Scientist: A histidine, flanked by tyrosines along one helix, sits in the middle of this site on the HTH-type transcriptional regulator GlvR from Thomasclavelia ramosa.

The target sequence is: MLINQLDDEIIKNLSQSELYILHYVYDHPDEVIDMSIQELAKAVAFSSATILRFCKKLNFSGFAEFKFALKQQNKEIANLKKPISSMDSITSLYDDID

The starting antibody Fv is: VH: QVQLQQSGAELAKPGASVNLSCKASGYDFDRYSIHWVKQRPGQGLEWIGYIKALFDETSYNQQFKDKATLTADKSSSTAYMQLSRLTYEDSSVYYCARSNLFIKLFSRGIDVWGTGTTVTVSS VL: DVLMTQIPLSLPVSLGDQASISCRSSQNLLYYNGNNLLEWYLQKPGQSPKLLIYKGSNRFSGVPDRFSGSGSGTDFTLKISRVEAEDLGVYYCFQSLHTPLTFGSGTKLEIK

Backbone model:
Amino acid sequence: MLINQLDDEIIKNLSQSELYILHYVYDHPDEVIDMSIQELAKAVAFSSATILRFCKKLNFSGFAEFKFALKQQNKEIANLKKPISSMDSITSLYDDID
Amino acid sequence: QVQLQQSGAELAKPGASVNLSCKASGYDFDRYSIHWVKQRPGQGLEWIGYIKALFDETSYNQQFKDKATLTADKSSSTAYMQLSRLTYEDSSVYYCARSNLFIKLFSRGIDVWGTGTTVTVSS
Amino acid sequence: DVLMTQIPLSLPVSLGDQASISCRSSQNLLYYNGNNLLEWYLQKPGQSPKLLIYKGSNRFSGVPDRFSGSGSGTDFTLKISRVEAEDLGVYYCFQSLHTPLTFGSGTKLEIK
Repeated sequence: MLINQLDDEIIKNLSQSELYILHYVYDHPDEVIDMSIQELAKAVAFSSATILRFCKKLNFSGFAEFKFALKQQNKEIANLKKPISSMDSITSLYDDID
Repeated sequence: QVQLQQSGAELAKPGASVNLSCKASGYDFDRYSIHWVKQRPGQGLEWIGYIKALFDETSYNQQFKDKATLTADKSSSTAYMQLSRLTYEDSSVYYCARSNLFIKLFSRGIDVWGTGTTVTVSS
Repeated sequence: DVLMTQIPLSLPVSLGDQASISCRSSQNLLYYNGNNLLEWYLQKPGQSPKLLIYKGSNRFSGVPDRFSGSGSGTDFTLKISRVEAEDLGVYYCFQSLHTPLTFGSGTKLEIK
């Protein structure tokens, strides 16, 4: 997924524009999952083509796959803050299937 | 040959301010964060904050928010820390050090440290 | 603030001994990506700190394999399999997950 695919080698290969995109996503993860590629392009002041190249450098086929990975990441962060119980764990698993 | 070169020792009076500099060489300054760390004589390390020059972004330990001001000049690859309203408790060695821009995602630690600047606050 | 508790504070050894240093965090350092955002630094007398271990167990470039980090979540250990004179100094653990970033109190490794 997003995080297990990201390492220092990928960072070295990002352009300055792509570093700005990553920074925006890093600071606004819940907002980005609800954006179109055009909305994100406007927010970061770069082209949709630049966002697509960013996604491909992170080993995603495109923006939709990138957003899915980010959405899973956000769910994992939220789950780390919850007390663990058998019911909560089961419910969280079934929510992920959706 | 990655280096962080820090400015020389500072002697200051209580109530004054000092400016410390940290010049980076051998790497692209914009691709890393610069952290500042305090060490009182014979004591441990305290994290002050970081600056990401590329994004003009700072993060501070709340304990230092009214004491330290972090800036950077991308054209000279230099980070700065101003310490204001100095007290005897501010007498310490201050280190600058670098990490990657996204420490939670791409942690490789704080891999290069400056040599430190000693600040002595004395009447 | 995340409290980083190191044990022991002072660790006298003979050269060639195994040394073990414990670091306990008041909060979980396991990030959702599976990485423990815990680092170990060595500060020799009169020198800047130097990175030894990142992500709990990864040796930084150039660090001898006699250094090993282990643990997860809140409990971490640094081991030195055979202490050499160059290993003497103060060891700090450090967490980089929770703001403010915090160091442990330090463990001084010294000759008996």

Colleague: All structures and outcomes here are computed predictions, untested by experiment. Numbering runs sequentially along each chain, without an antibody scheme. That histidine is the target's His23, and its helix faces the heavy-chain loops, while light-chain CDR-L1 meets the target helix around Ile77. Each variant is compared with the baseline, the best design so far.

Scientist: What does heavy-chain L105V do in CDR-H3?

Colleague: The prediction is essentially unchanged, so leucine stays. The shorter valine still rests against target Tyr26 and also reaches Asn4, with no net benefit.

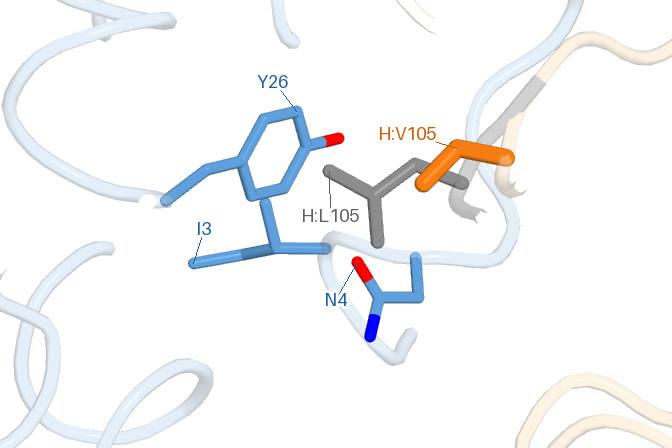
Heavy-chain L105V near target Asn4 and Tyr26, with the old side chain gray, the new one orange and target residues blue. In every panel, a dashed line is a polar contact in that particular model; the description keeps to bonds found in a majority of the models.

Scientist: And light-chain Y32N, in CDR-L1?

Colleague: It comes out level and is not kept. Tyrosine hydrogen-bonds to target Gln73 and lies along Glu76, Ile77 and Leu80. Asparagine covers only Gln73 and Ile77, but its backbone bonds to target Asn4, which may compensate.

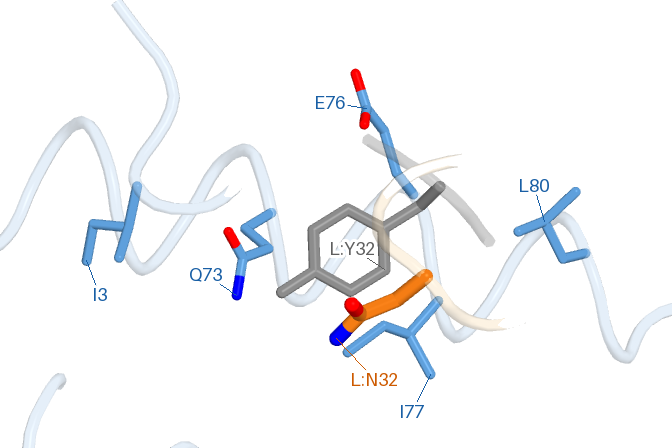
Light-chain Y32N beside target Gln73, Glu76, Ile77 and Leu80.

Scientist: How does heavy-chain F55L fare in CDR-H2?

Colleague: The modelled interface deteriorates sharply. Phenylalanine sits against target Leu19, Tyr20 and His23, whereas the leucine variant cannot be placed reliably. Hydrophobicity alone seems a poor substitute for the flat ring.

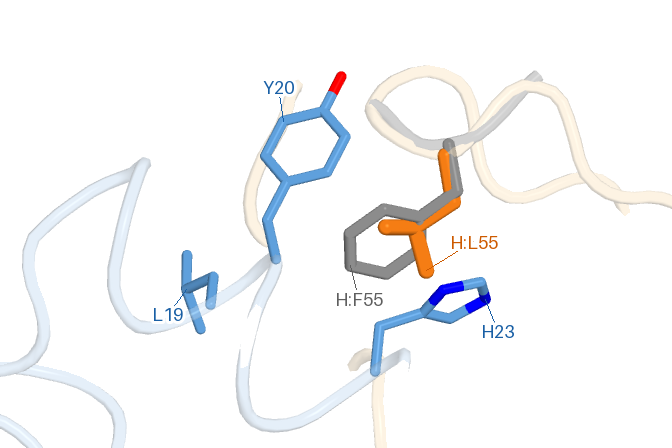
Heavy-chain F55L, overlaid on the earlier pose, with target Leu19, Tyr20 and His23.

Scientist: What about heavy-chain K52R, in the same loop?

Colleague: It is expected neither to help nor to hurt, so lysine remains. Lysine grazes target Tyr26, while arginine hydrogen-bonds to His23. However, the binder shifts and heavy-chain Phe102 leaves target Tyr26, perhaps cancelling the gain.

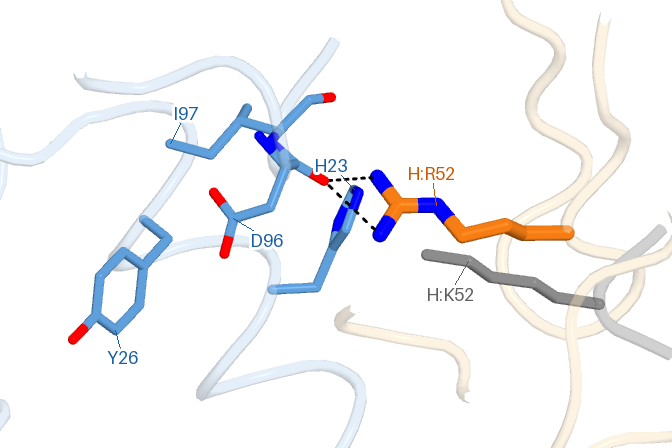
Heavy-chain K52R near target His23 and Tyr26.

Scientist: Suppose heavy-chain D30L, in CDR-H1, comes together with heavy-chain F55A?

Colleague: The pair ties with the baseline and is set aside. Leucine lies against target Gln16, which aspartate only brushed. Alanine keeps target Tyr20 but gives up Leu19 and His23, where other heavy-chain residues make new contacts. That may cushion the loss of the ring, though the two mutations' effects cannot be separated here.

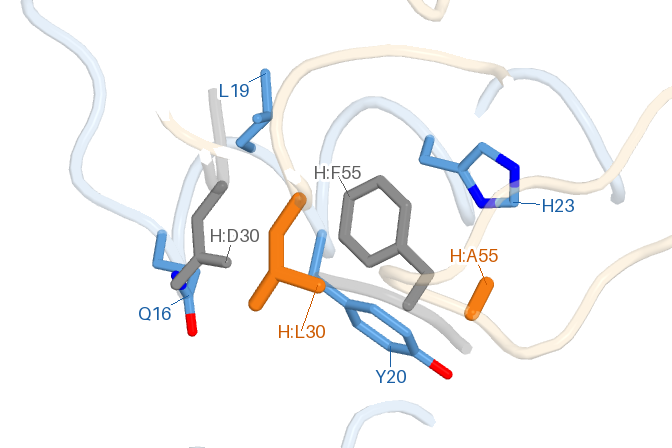
Heavy-chain D30L and F55A with target Gln16, Leu19, Tyr20 and His23.

Scientist: And heavy-chain F55Y?

Colleague: It is predicted to destabilize the complex severely. Phenylalanine's fit against target Leu19, Tyr20 and His23 gives way to an uncertain binding arrangement. Tyrosine adds only a hydroxyl, so there may be no room or polar partner for it.

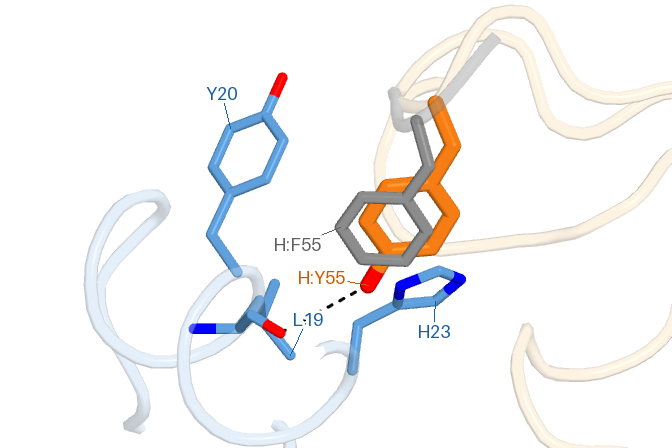
Heavy-chain F55Y beside target Leu19, Tyr20 and His23.

Scientist: What happens with heavy-chain F106P, in CDR-H3?

Colleague: It makes little predicted difference, and the baseline stands. Phenylalanine touches target Leu6, Asp7 and Ile11; proline meets Asp7 and Asp8 as the binder moves. A large hydrophobic ring appears dispensable beside this acidic stretch.

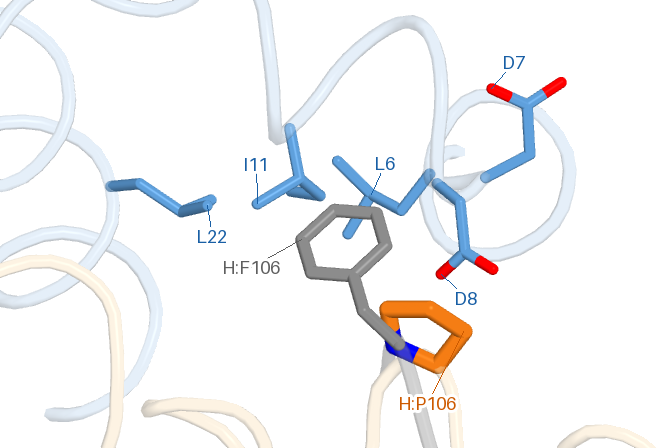
Heavy-chain F106P with target Leu6, Asp7, Asp8 and Ile11.

Scientist: How about heavy-chain R31N, in CDR-H1?

Colleague: It comes out behind in the prediction. Arginine hydrogen-bonds to the target backbone at Ile11 and Leu14 and leans on Leu19. With asparagine, no dependable placement emerges. It can donate hydrogen bonds too, but is probably too short to reach.

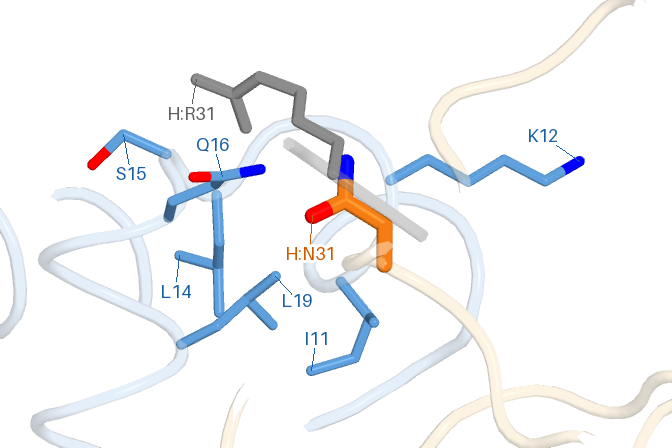
Heavy-chain R31N near target Ile11, Leu14 and Leu19.

Scientist: And next door, heavy-chain D30G?

Colleague: The modelled interface holds about steady, and glycine is not adopted. Aspartate hardly reaches target Gln16 and glycine makes no lasting contact, so there seems little to lose.

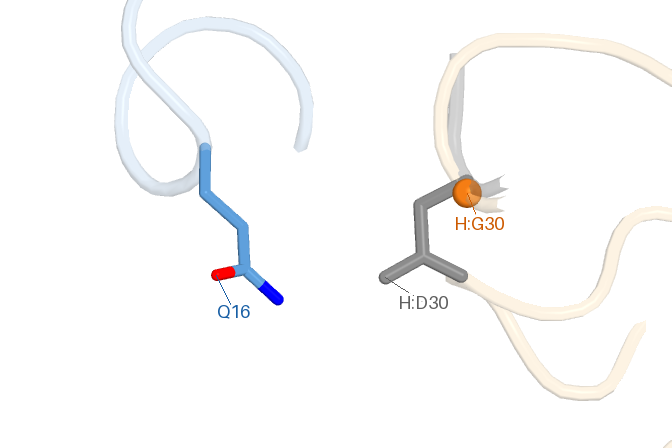
Heavy-chain D30G beside target Gln16.

Scientist: What does heavy-chain L101R do in CDR-H3?

Colleague: It is expected to hurt badly. Leucine has no consistent target contact, yet the arginine variant has no trustworthy docked position. Direct contacts don't explain this; a long charged side chain might disturb the loop's shape.

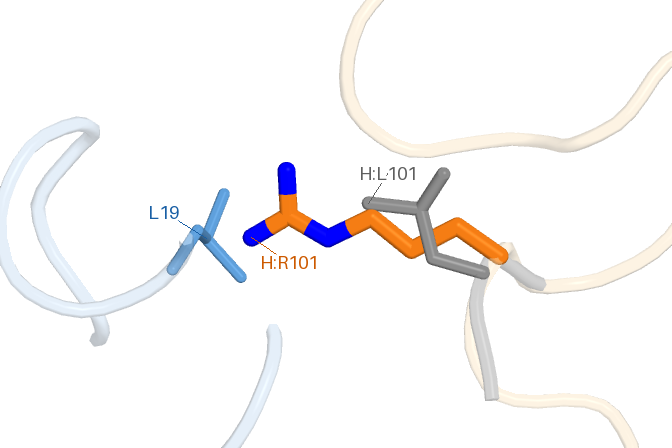
Heavy-chain L101R, overlaid on the earlier pose, with target Leu19.

Scientist: And light-chain Y31L, in CDR-L1?

Colleague: That is a draw in the prediction, so tyrosine stays. It only skims target Ile77 and Leu80, and leucine likewise skims Leu80, suggesting a peripheral position.

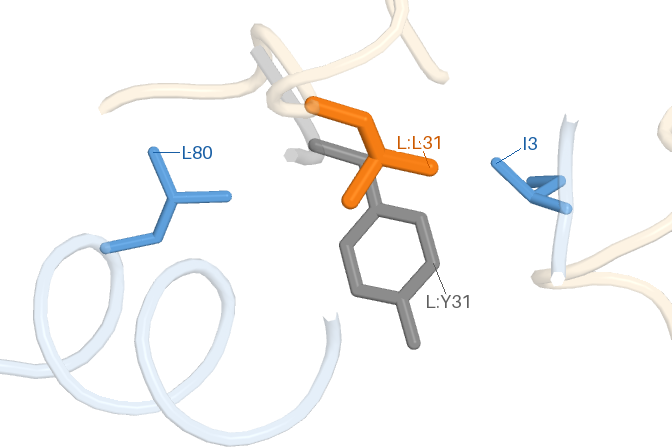
Light-chain Y31L, with the old binder overlaid on the new pose, near target Ile3 and Leu80.

Scientist: How does heavy-chain F106H fare?

Colleague: The modelled interface improves, and this becomes the baseline. Histidine keeps target Ile11 and exchanges Leu6 and Asp7 for Asp8. A polar ring plausibly suits this boundary between hydrophobic and acidic surface. Elsewhere some packing is lost, while heavy-chain Asp30 gains a hydrogen bond to target Gln16.

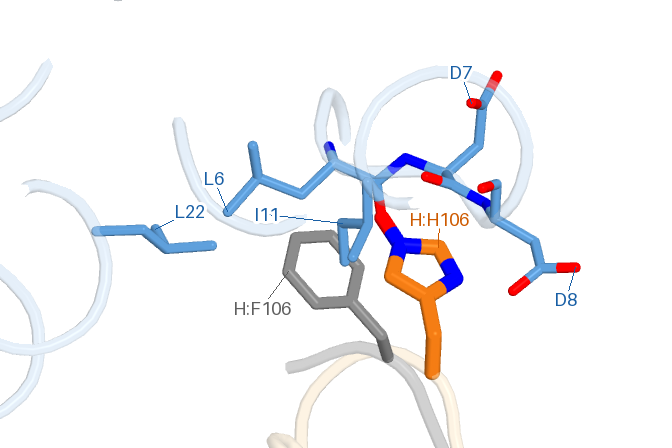
Heavy-chain F106H with target Leu6, Asp7, Asp8 and Ile11.

Scientist: What about heavy-chain R31L?

Colleague: It comes out far behind in the prediction. Leucine cannot make arginine's hydrogen bond to the backbone of target Leu14, and scarcely reaches Leu19. The binder shifts, and heavy-chain His106 loses target Ile11. Together with the asparagine result, this suggests the position needs both length and hydrogen-bond donors.

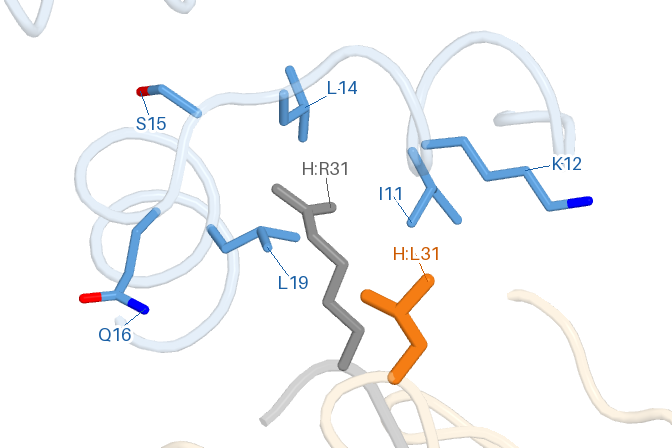
Heavy-chain R31L near target Ile11, Leu14 and Leu19.

Scientist: Suppose heavy-chain R108G, in CDR-H3, is paired with light-chain Y32F?

Colleague: Predicted stability is much the same, and neither is kept. Glycine gives up arginine's salt bridge to target Asp8. Phenylalanine retains target Ile77 but trades Leu80 and Lys81 for Ile3 and Gln73. The repositioned heavy chain also picks up target Ile97 and Asp98, so gains may mask losses.

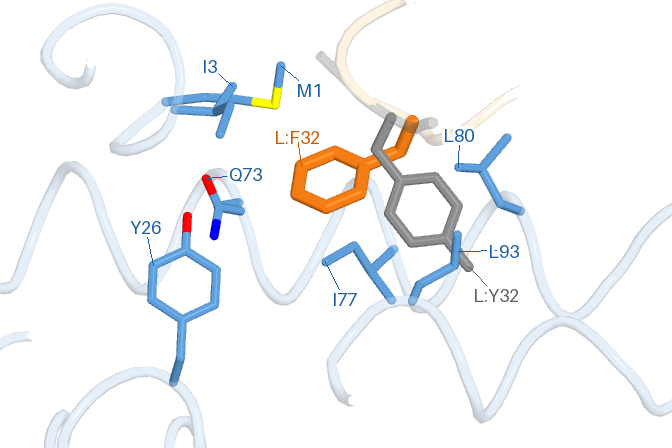
Light-chain Y32F with target Ile3, Gln73, Ile77 and Leu80.

Scientist: And heavy-chain D30L by itself?

Colleague: It is predicted to stabilize the complex, and joins heavy-chain F106H in the baseline. Aspartate's hydrogen bond to target Gln16 is replaced by only a glancing touch, so the contacts don't account for the gain. Removing a charge that is costly to partly bury is one possibility, but glycine brought no benefit on the earlier baseline.

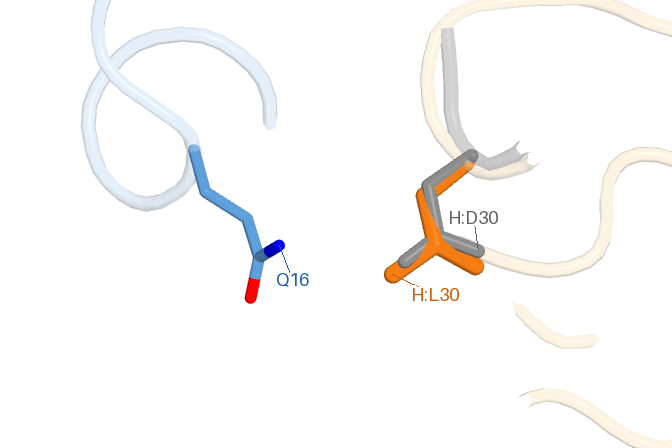
Heavy-chain D30L beside target Gln16.

Scientist: What happens with light-chain Y32S?

Colleague: The modelled interface deteriorates, so the baseline stands. Tyrosine now spans target Met1, Ile3, Ile77 and Leu80. Serine keeps Ile77 and hydrogen-bonds to Asn4, but the binder moves and heavy-chain Leu105 loses target Ile3 and Ile11. The new polar contacts apparently fail to repay the lost hydrophobic packing.

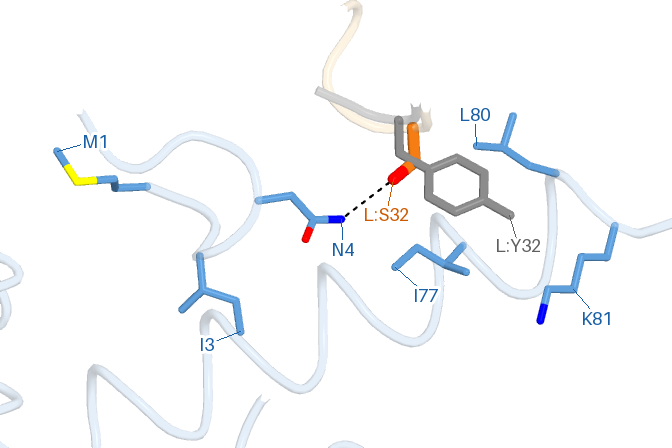
Light-chain Y32S with target Met1, Ile3, Asn4, Ile77 and Leu80.

Scientist: And light-chain Y32S together with light-chain N33R?

Colleague: This pair comes out ahead in the prediction, and both are carried forward. Serine again bonds to target Asn4. Where asparagine lay against target Ile3 and Asn4, arginine forms a salt bridge with Glu76. The binder resettles, and the backbones of heavy-chain Ile103 and Lys104 hydrogen-bond to target Tyr26. Since serine alone falls behind, arginine appears to make the difference, although it is untested without the serine.

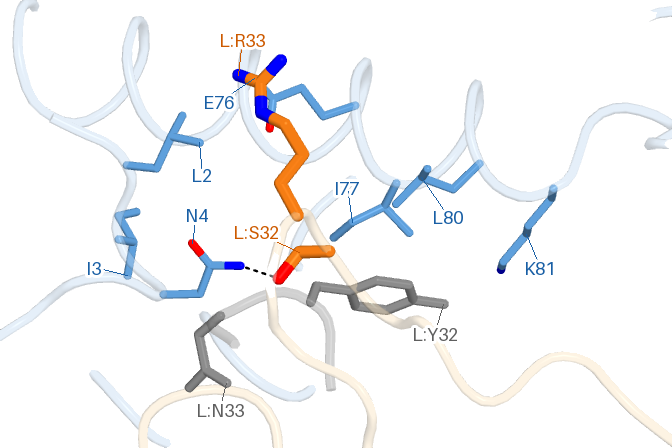
Light-chain Y32S and N33R with target Ile3, Asn4, Glu76 and Ile77.

Scientist: Which design is best overall?

Colleague: The one with heavy-chain D30L and F106H plus light-chain Y32S and N33R. It comes out far ahead of the start in the prediction, with a confidently modelled interface.

Its sequence is: VH: QVQLQQSGAELAKPGASVNLSCKASGYDFLRYSIHWVKQRPGQGLEWIGYIKALFDETSYNQQFKDKATLTADKSSSTAYMQLSRLTYEDSSVYYCARSNLFIKLHSRGIDVWGTGTTVTVSS VL: DVLMTQIPLSLPVSLGDQASISCRSSQNLLYSRGNNLLEWYLQKPGQSPKLLIYKGSNRFSGVPDRFSGSGSGTDFTLKISRVEAEDLGVYYCFQSLHTPLTFGSGTKLEIK

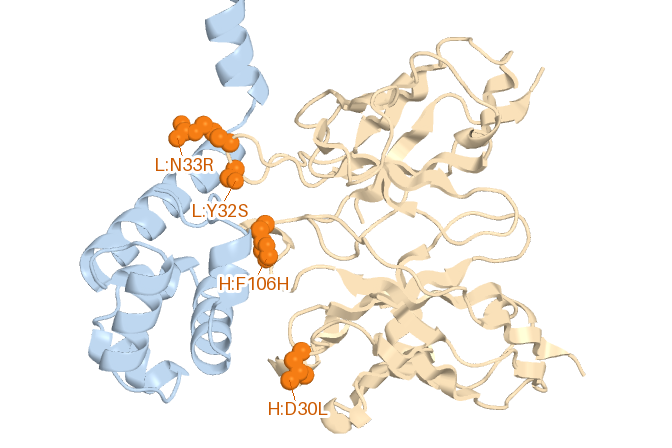
The whole final complex, with the target pale blue, the binder pale orange and side chains that differ from the start as orange spheres.

Scientist: So what does this target want from a binder?

Colleague: Along the target helix from Leu19 to Tyr26, the predictions favor hydrophobic cover from heavy-chain Leu54, Phe55, Phe102 and Leu105. Just beside it, they favor a long hydrogen-bond donor, heavy-chain Arg31, reaching the target backbone around Leu14.

At the acidic patches they favor polar or positive partners. Target Asp8 takes a hydrogen bond from heavy-chain His106 and a salt bridge from heavy-chain Arg108, though that arginine is not shown to be essential. Target Glu76 pairs with light-chain Arg33, while light-chain Ser32 bonds to target Asn4. Leucine is preferred at heavy-chain position 30, for unclear reasons.

The predictions argue against leucine or tyrosine at heavy-chain position 55, asparagine or leucine at heavy-chain position 31, and serine at light-chain position 32 without the neighboring arginine. They also disfavor arginine at heavy-chain position 101, even though the leucine there makes little contact with the target.